# Designing a minibinder against diamine N-acetyltransferase

The target was diamine N-acetyltransferase from Rhodobacterales.

Target sequence: MLERRAITRETLSQLLKLEVRADQSHLVASNPVTIAQAAYEQPGAYVWGLWAGEDAVGLLAMIHPTEYRHLEPEDDPEGAYIWRLMIGANFQGKGYGRAAIEEAVAQARAWGLPRIATSVVETTDSNIGFYESLGFRRTGAIIEGEIVLSREV

Starting binder sequence: RRLSRHLSRLPLELFVEAITELSRFDDFDDDELRRFAEDEVQRYNAEHGTNIDADGLLRVLKAALQQ

A model of the two together, with the target as the first chain:
């Protein structure tokens, strides 16, 4: 079971220690970069730590499509957007990725949005399969070299 | 991704370094955070010839910590 927790003085240090595997470093920005960018992109950018009990295991960042002031024309104005998702290398392979997506869907539902979307680097077929197994489908769009996936909430 | 495009006009390196350095501290209050932000900006401005306002960095640090 995962719990979303705010980034606070008490949670920051453990979250910044999380890194993906070295062979994944090109797929997601580091946690300090994501946290800094989300803070600057307010309103509409949200970031949480993902916690399994007292262990920080990942980071989830999302964009609310109508609060966010810089939505592009090709973005879904009714879709919550999973902007960044990472699970630390030592916590991968334990079902936390699926649990994190469930948290993101729950957040989109709490926002009252009908859809949730993300995008993945085209060269990572296992990431596409992961999202498709969770009900996401390719929309046919490619944004900055990333394949867009979406599902109903 | 594209959400960070307009951030290219910002000293992202300053914010990332500040957040990273801040995470090394076990505890700090608001006055310590303000002084930390002032020191980081002063050092960065001297090094890079910029004129960044410390209040801007402080705002980002507070937002990042969700005070």
């Amino acid at each position: 079971m995962l719990e979303r927790r705010a980034i606070t003085r008490e949670t920051l240090s453990q979250l910044l220690k999380l890194e993906v595997r070295a062979d994944q470093s090109h797929l997601v920005a580091s946690n300090p970069v994501t946290i800094a960018q989300a803070a600057y992109e307010q309103p509409g950018a949200y970031v949480w730590g993902l916690w399994a009990g007292e262990d920080a295991v990942g980071l989830l960042a999302m964009i609310h499509p109508t609060e966010y002031r810089h939505l592009e024309p090709e973005d879904d104005p009714e879709g919550a957007y999973i902007w960044r998702l990472m699970i630390g290398a030592n916590f991968q392979g334990k079902g936390y990725g699926r649990a994190a997506i469930e948290e993101a869907v729950a957040q989109a539902r709490a926002w009252g949005l009908p859809r949730i979307a993300t995008s993945v680097v085209e060269t990572t077929d296992s990431n596409i399969g992961f999202y498709e197994s969770l009900g996401f489908r390719r929309t046919g769009a490619i944004i900055e070299g990333e394949i867009v996936l979406s599902r109903e909430v | 991704r594209r959400l960070s495009r307009h951030l290219s006009r910002l000293p992202l390196e300053l914010f990332v370094e500040a957040i990273t350095e801040l995470s090394r501290f076990d505890d700090f209050d608001d006055d310590e955070l303000r002084r930390f932000a002032e020191d980081e900006v002063q050092r960065y401005n001297a090094e890079h010839g910029t004129n960044i306002d410390a209040d801007g960095l402080l705002r980002v640090l507070k937002a990042a910590l969700q005070q």

All structures and binding effects described here were computed, not measured.

## The helices and their target contacts

Design 1 introduced L65→V, and the predicted affinity for the target held steady. In the binder's third helix, L65 had rested against target T8, R9 and L12. The shorter valine kept T8 and R9 but no longer reached L12, while binder R5 gained a salt bridge to target E144. The starting binder remained the current lead.

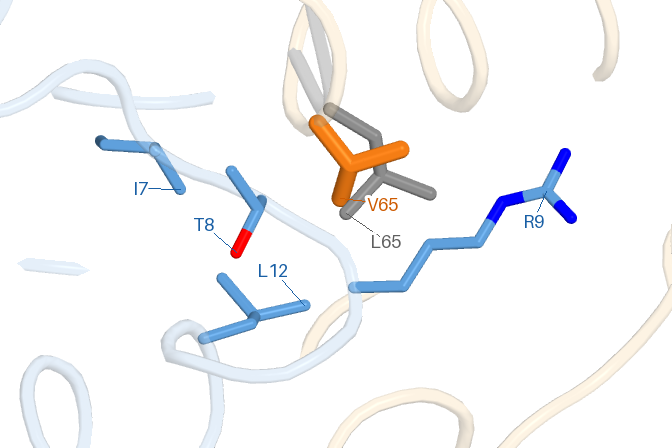
L65→V beside target I7, T8, R9 and L12, with the old side chain gray, the new one orange and target residues blue. Each close-up shows one of several predicted models, with close polar atoms joined by dashes; the text counts only contacts that most of the models share.

In design 2, the predicted effect of D30→E/A63→I on binding was neutral. Lengthening the helix 2 acid cost its salt bridge to target R9. On helix 3, isoleucine kept the contact with target A39 and added Q42, although binder L65 lost target R9 and L12. Gains and losses may have offset each other, and neither substitution was kept.

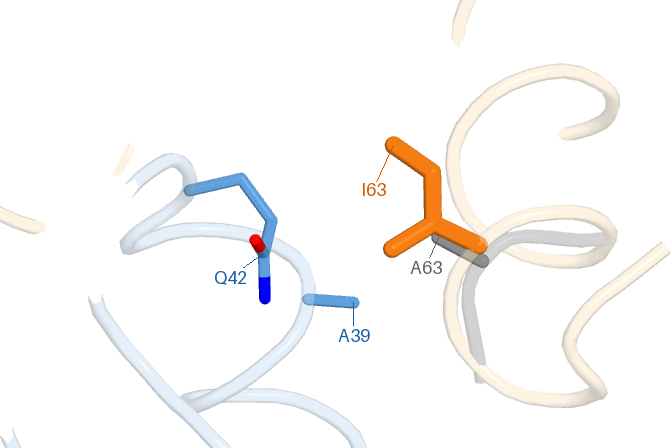
A63→I with target A39 and Q42.

Design 3, L33→K/A64→F, was predicted to be severely detrimental to binding. Binder L33, in helix 2, had only grazed target R9, and A64, in helix 3, had lightly touched target I7, I35 and A39. The variant could not be placed reliably on the target. A phenyl ring may have been too bulky, or lysine may have disturbed the binder's fold. Both were discarded.

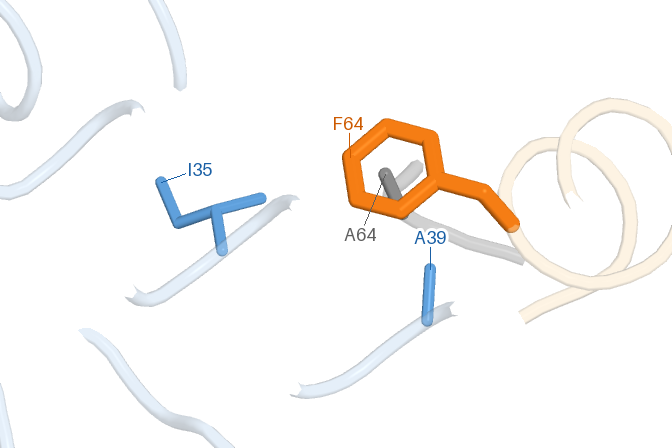
A64→F with target I35 and A39.

Once H6→N/I19→Q was made in design 4, the modelled interaction was badly undermined. H6, in the binder's N-terminal loop, had lain against target H70, and I19, in helix 1, against target L12, I35 and A36. No dependable binding arrangement emerged. Placing a polar amide on that hydrophobic patch was plausibly costly, though losing the histidine could also have mattered. The current lead stood.

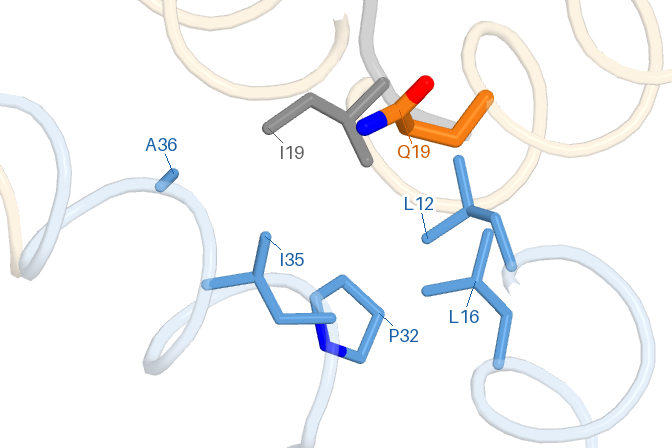
I19→Q among target L12, L16, P32, I35 and A36.

## The N-terminal loop and helix 1

With R2→N/S23→G introduced in design 5, predicted affinity rose. Binder R2 had formed a salt bridge with target D75 and touched I143, whereas asparagine made a backbone hydrogen bond to target E144. Binder R1 took over the bridge to D75, also gaining contact with target Y81 and a backbone hydrogen bond to W83.

In helix 1, glycine kept the backbone hydrogen bond to target S13 but gave up serine's packing against target L12, S13 and L16. The new seating of R1 offered a plausible reason for the gain, although neither substitution was tested alone. Both were carried forward in the current lead.

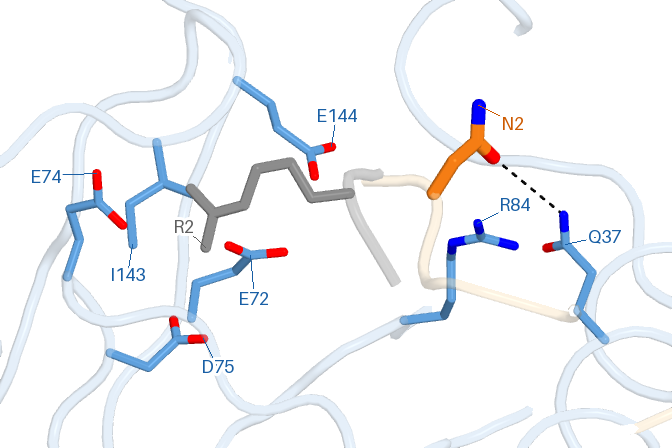
R2→N with nearby target residues, including D75, R84, I143 and E144.

In design 6, the computed effect of L10→A was favorable. This helix 1 residue had made a backbone hydrogen bond to target Y40 in the current lead, while alanine had no stable target contact. Binder S4 gained contact with target Q37, and binder Q67 lost target V47. These shifts did not clearly explain the improvement. The design became the current lead.

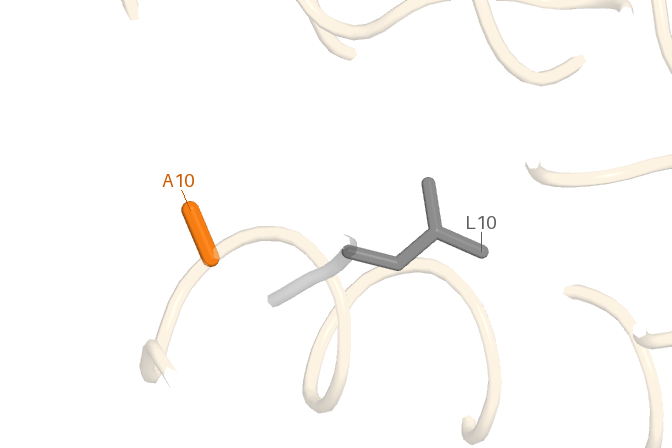
L10→A, with the old binder laid onto the new pose and no target residue close enough to draw.

Applied to this lead, L7→V in design 7 was predicted to harm binding and was dropped. Both side chains reached from the N-terminal loop to target Y40, but binder V60 lost its contact with target A39. Valine is shorter and branches closer to the backbone, so it may have covered the tyrosine ring less well.

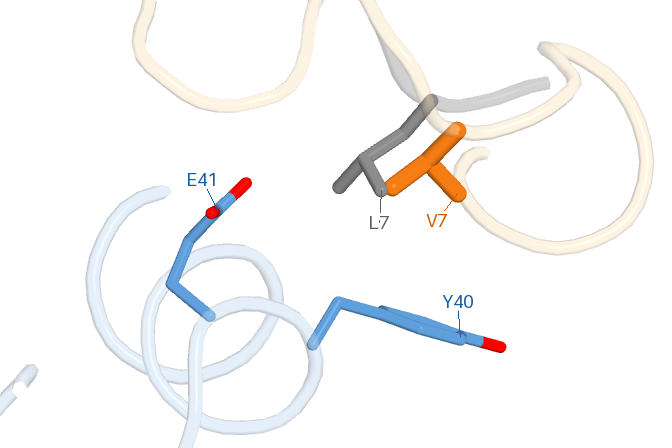
L7→V with target Y40 and E41.

Once design 8 made R5→P/F28→P, the predicted interaction weakened. Binder R5's salt bridge to target E144 disappeared. In the loop after helix 1, P28 kept the backbone hydrogen bond to target R9 but lost the packing that phenylalanine had supplied. Either loss, or proline's restriction of the two loops, could have outweighed new helical contacts with target P32, A36 and A39. Neither proline was retained.

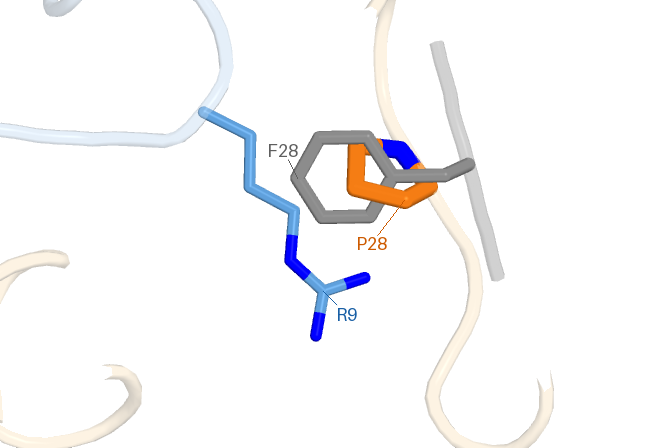
F28→P beside target R9.

With R1→A/Q67→R in design 9, predicted affinity fell sharply, and the current lead stayed in place. The variant had no trustworthy pose. At the binder's C-terminus, Q67 had lacked a stable contact. R1, however, had paired with target D75, lain against Y81, I143 and E144, and made backbone hydrogen bonds to W83, R84 and E146. Alanine offers neither the charge nor the reach for this acidic site, making it the likelier cause, though the pair was not separated.

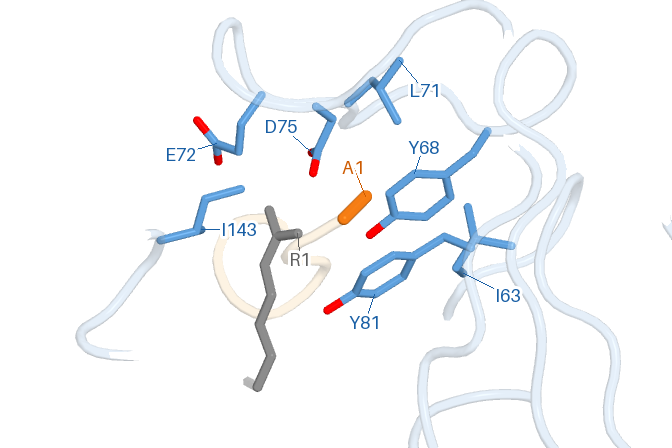
R1→A laid onto the earlier design's pose, with target residues including E72, D75, Y81 and I143.

## The surfaces around target R9 and Y40

In design 10, the predicted effect of L33→H/L65→M was strongly detrimental. Histidine pressed against target R9, which leucine had only brushed, and methionine kept target T8 while exchanging L12 for I7 and R9. Binder L22 and F25 gained backbone hydrogen bonds to R9, but binder F28 lost its own and D30 lost its salt bridge. The pair was rejected. How that arginine was held may have mattered more than simply surrounding it.

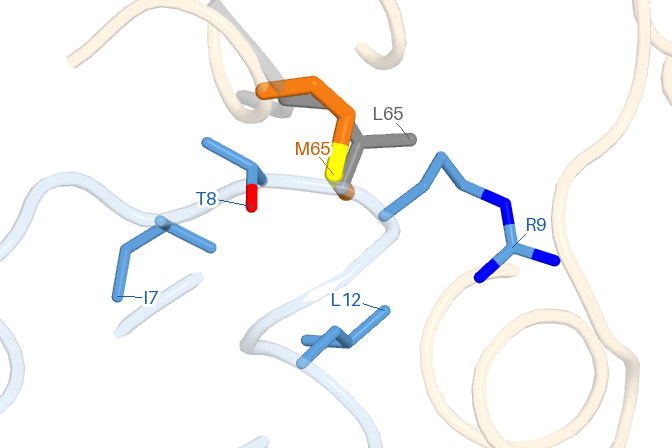
L65→M with target I7, T8, R9 and L12.

Design 11, L7→K/A64→V, was predicted to be highly damaging and was set aside. Lysine abandoned leucine's contact with target Y40, while valine made firmer contact than alanine with target I35. The binder's N-terminal loop gained hydrogen bonds to target Y68 and Y40 but lost those to E144 and E41. A charged residue may have unsettled the loop, although extra bulk at position 64 could also have contributed.

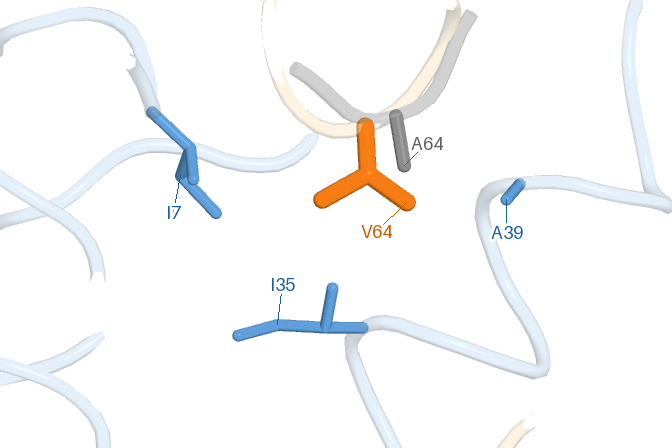
A64→V with target I7, I35 and A39.

After L7→Q/L33→M was made in design 12, the modelled interaction was much weaker, and the current lead was unchanged. Glutamine still met target Y40, and methionine, like leucine, only skimmed target R9. Yet binder N2, S4 and H6 lost contacts with target E144, Q37 and H70, respectively. Leucine at position 7 may have helped seat the loop, but an effect of M33 on the fold could not be excluded.

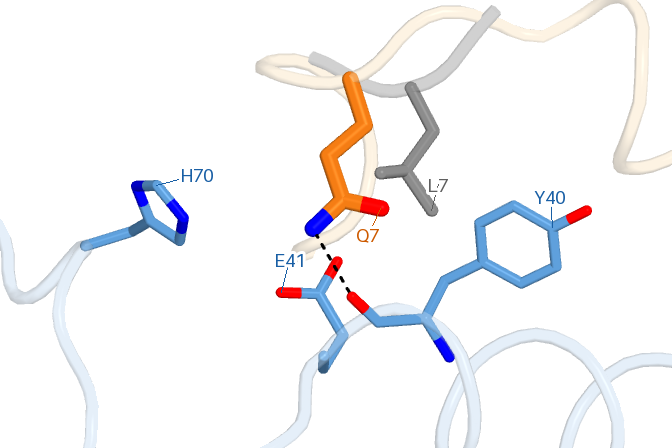
L7→Q with target Y40, E41 and H70.

With F15→P introduced in design 13, predicted affinity dropped steeply. The helix 1 phenylalanine had covered target A36, A39 and Y40, whereas proline made no lasting contact. The binder shifted, and its hydrogen bonds from N2 to target E144 and from S4 to target E41 broke. Proline lacks the amide hydrogen used in helical hydrogen bonding, so it may have distorted the helix as well. It was not kept.

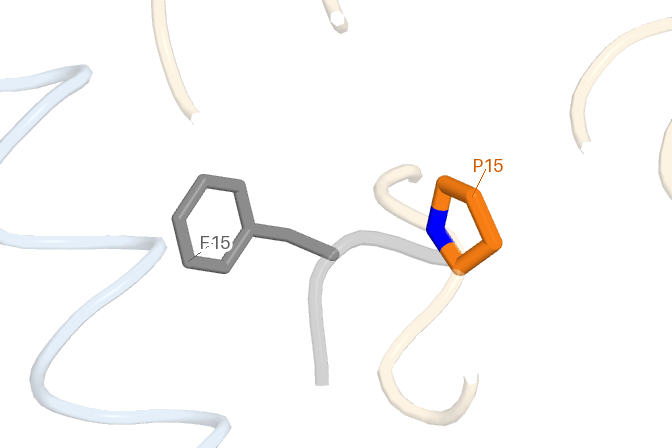
F15→P, with the old binder superimposed on the new pose and no target residue near enough to show.

In design 14, the effect of L65→V/Q66→D on predicted binding was favorable. Valine retained leucine's contacts with target T8 and L12, adding packing and a backbone-to-backbone hydrogen bond with R9. In the binder's tail, Q66 had scarcely reached target I7, while aspartate formed a salt bridge with R9.

L65→V alone had been neutral in design 1, which suggested a role for the acid or for the combination, although the background had also changed since then. Both substitutions entered the current lead.

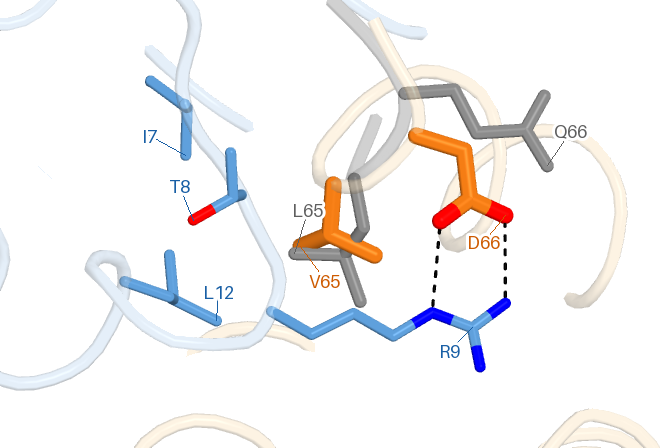
L65→V/Q66→D with target I7, T8, R9 and L12.

## Helix 1 and its flanking loops

Design 15, L3→M/G23→I, was predicted to be detrimental. In the N-terminal loop, methionine preserved leucine's contacts with target I63, Y68 and W83 and added Y81. In helix 1, isoleucine settled against target L12 and S13, which glycine had hardly touched. Meanwhile, binder I19 traded target L16 and P32 for L12, and binder N2 lost a hydrogen bond to target Q37. The new contacts may have displaced better ones, and the pair was dropped.

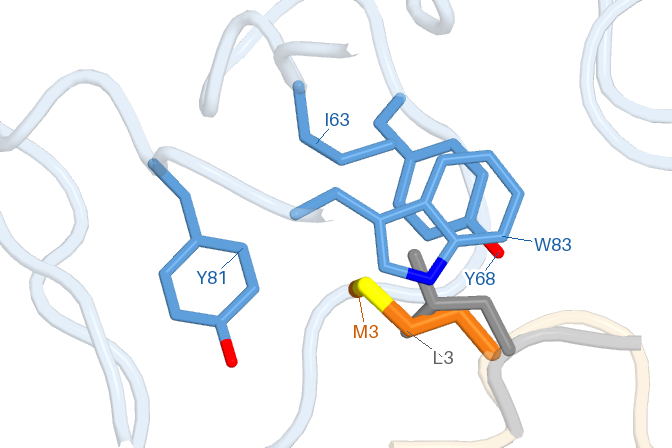
L3→M among target I63, Y68, Y81 and W83.

Once F28→S was made in design 16, the predicted interaction was greatly undermined. Serine lost both the packing and the backbone hydrogen bond with target R9. Binder V65 also lost its backbone bond to R9, and D66 its salt bridge. The aromatic ring probably helped hold the flexible arginine where these partners could reach it. The current lead kept F28.

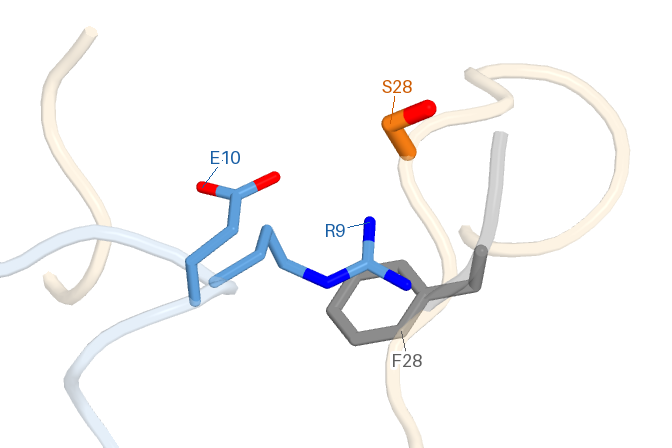
F28→S beside target R9 and E10.

With F15→A/T20→R introduced in design 17, predicted affinity increased. On helix 1, alanine preserved the contact with target Y40, by then phenylalanine's only steady partner. Arginine lay against target P32, where threonine had only brushed L16 and P32. Binder H6, P11 and L12 gained contacts with target E41, Y40 and A36, respectively, while binder L3 lost target Y68. A small, helix-friendly residue may have let the helix settle, or arginine's reach may have helped. Both joined the current lead.

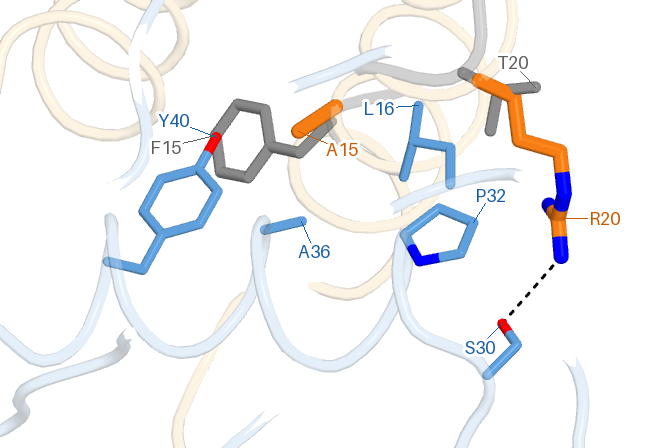
F15→A/T20→R with target L16, S30, P32, A36 and Y40.

In design 18, the computed effect of L12→E/Q67→V was severely detrimental. Binder L12, in helix 1, had spanned target A36, Q37 and Y40, but glutamate kept only Q37, to which it hydrogen-bonded. At the tail, valine exchanged a hydrogen bond to the backbone of target I7 for packing against R9. Binder H6 also lost target E41, and binder V65 lost target L12. Reduced hydrophobic coverage or a looser tail could have been responsible, and neither substitution was adopted.

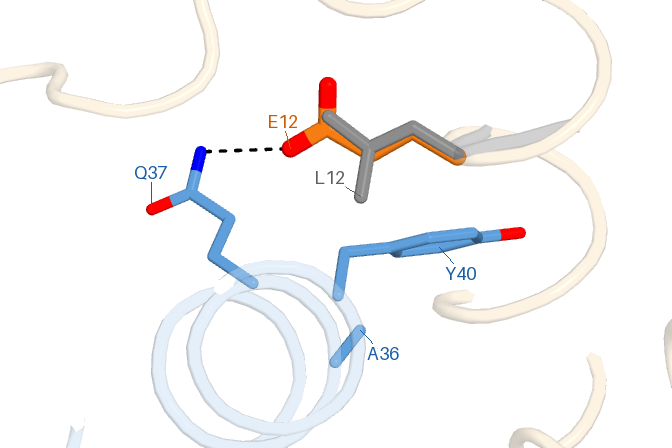
Binder L12→E with target A36, Q37 and Y40.

## The whole interface

Design 17 was the best overall and was predicted to bind far better than the starting binder. It carried R2→N/L10→A/F15→A/T20→R/S23→G/L65→V/Q66→D.

Final binder sequence: RNLSRHLSRAPLELAVEAIRELGRFDDFDDDELRRFAEDEVQRYNAEHGTNIDADGLLRVLKAAVDQ

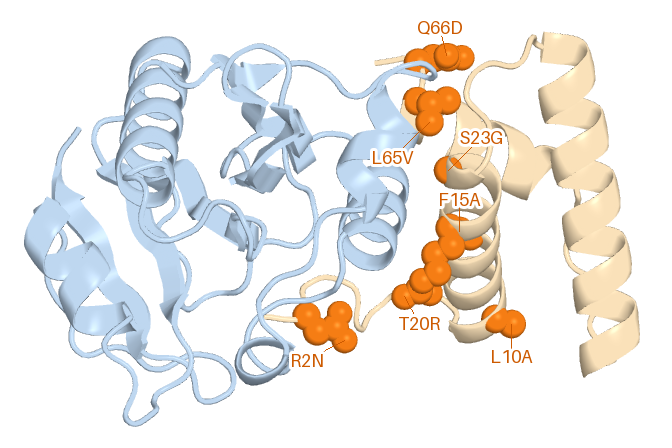
The final complex, with the target pale blue, the binder pale orange and side chains that differ from the start shown as orange spheres.

The predictions favored a binder that engaged three regions. At the acidic site around target E72, D75 and E144, they favored a loop with long, positive side chains at binder positions 1 and 5. Asparagine served at position 2, with R1 taking over its salt bridge.

Along the target surface from P32 to Y40, they favored aliphatic side chains: leucine at binder position 7 and, on the evidence of paired substitutions, leucine at 12 and isoleucine at 19. Small residues suited other positions, with alanine preferred at 10, and glycine at 23 and alanine at 15 each arriving in a favorable pair, the latter with arginine at 20.

Around target R9, they favored an aromatic ring at binder position 28, supported by aspartates at 30 and 66 and a backbone hydrogen bond from V65. The D30 salt bridge appeared less critical, since one neutral design lacked it.

The clearest things to avoid were proline at binder position 15, serine at 28 and, less severely, valine at 7. Polar or charged residues at 7, 12 or 19, larger residues at 64 and every tested replacement of L33 also went with much poorer predicted binding, though always alongside a second substitution.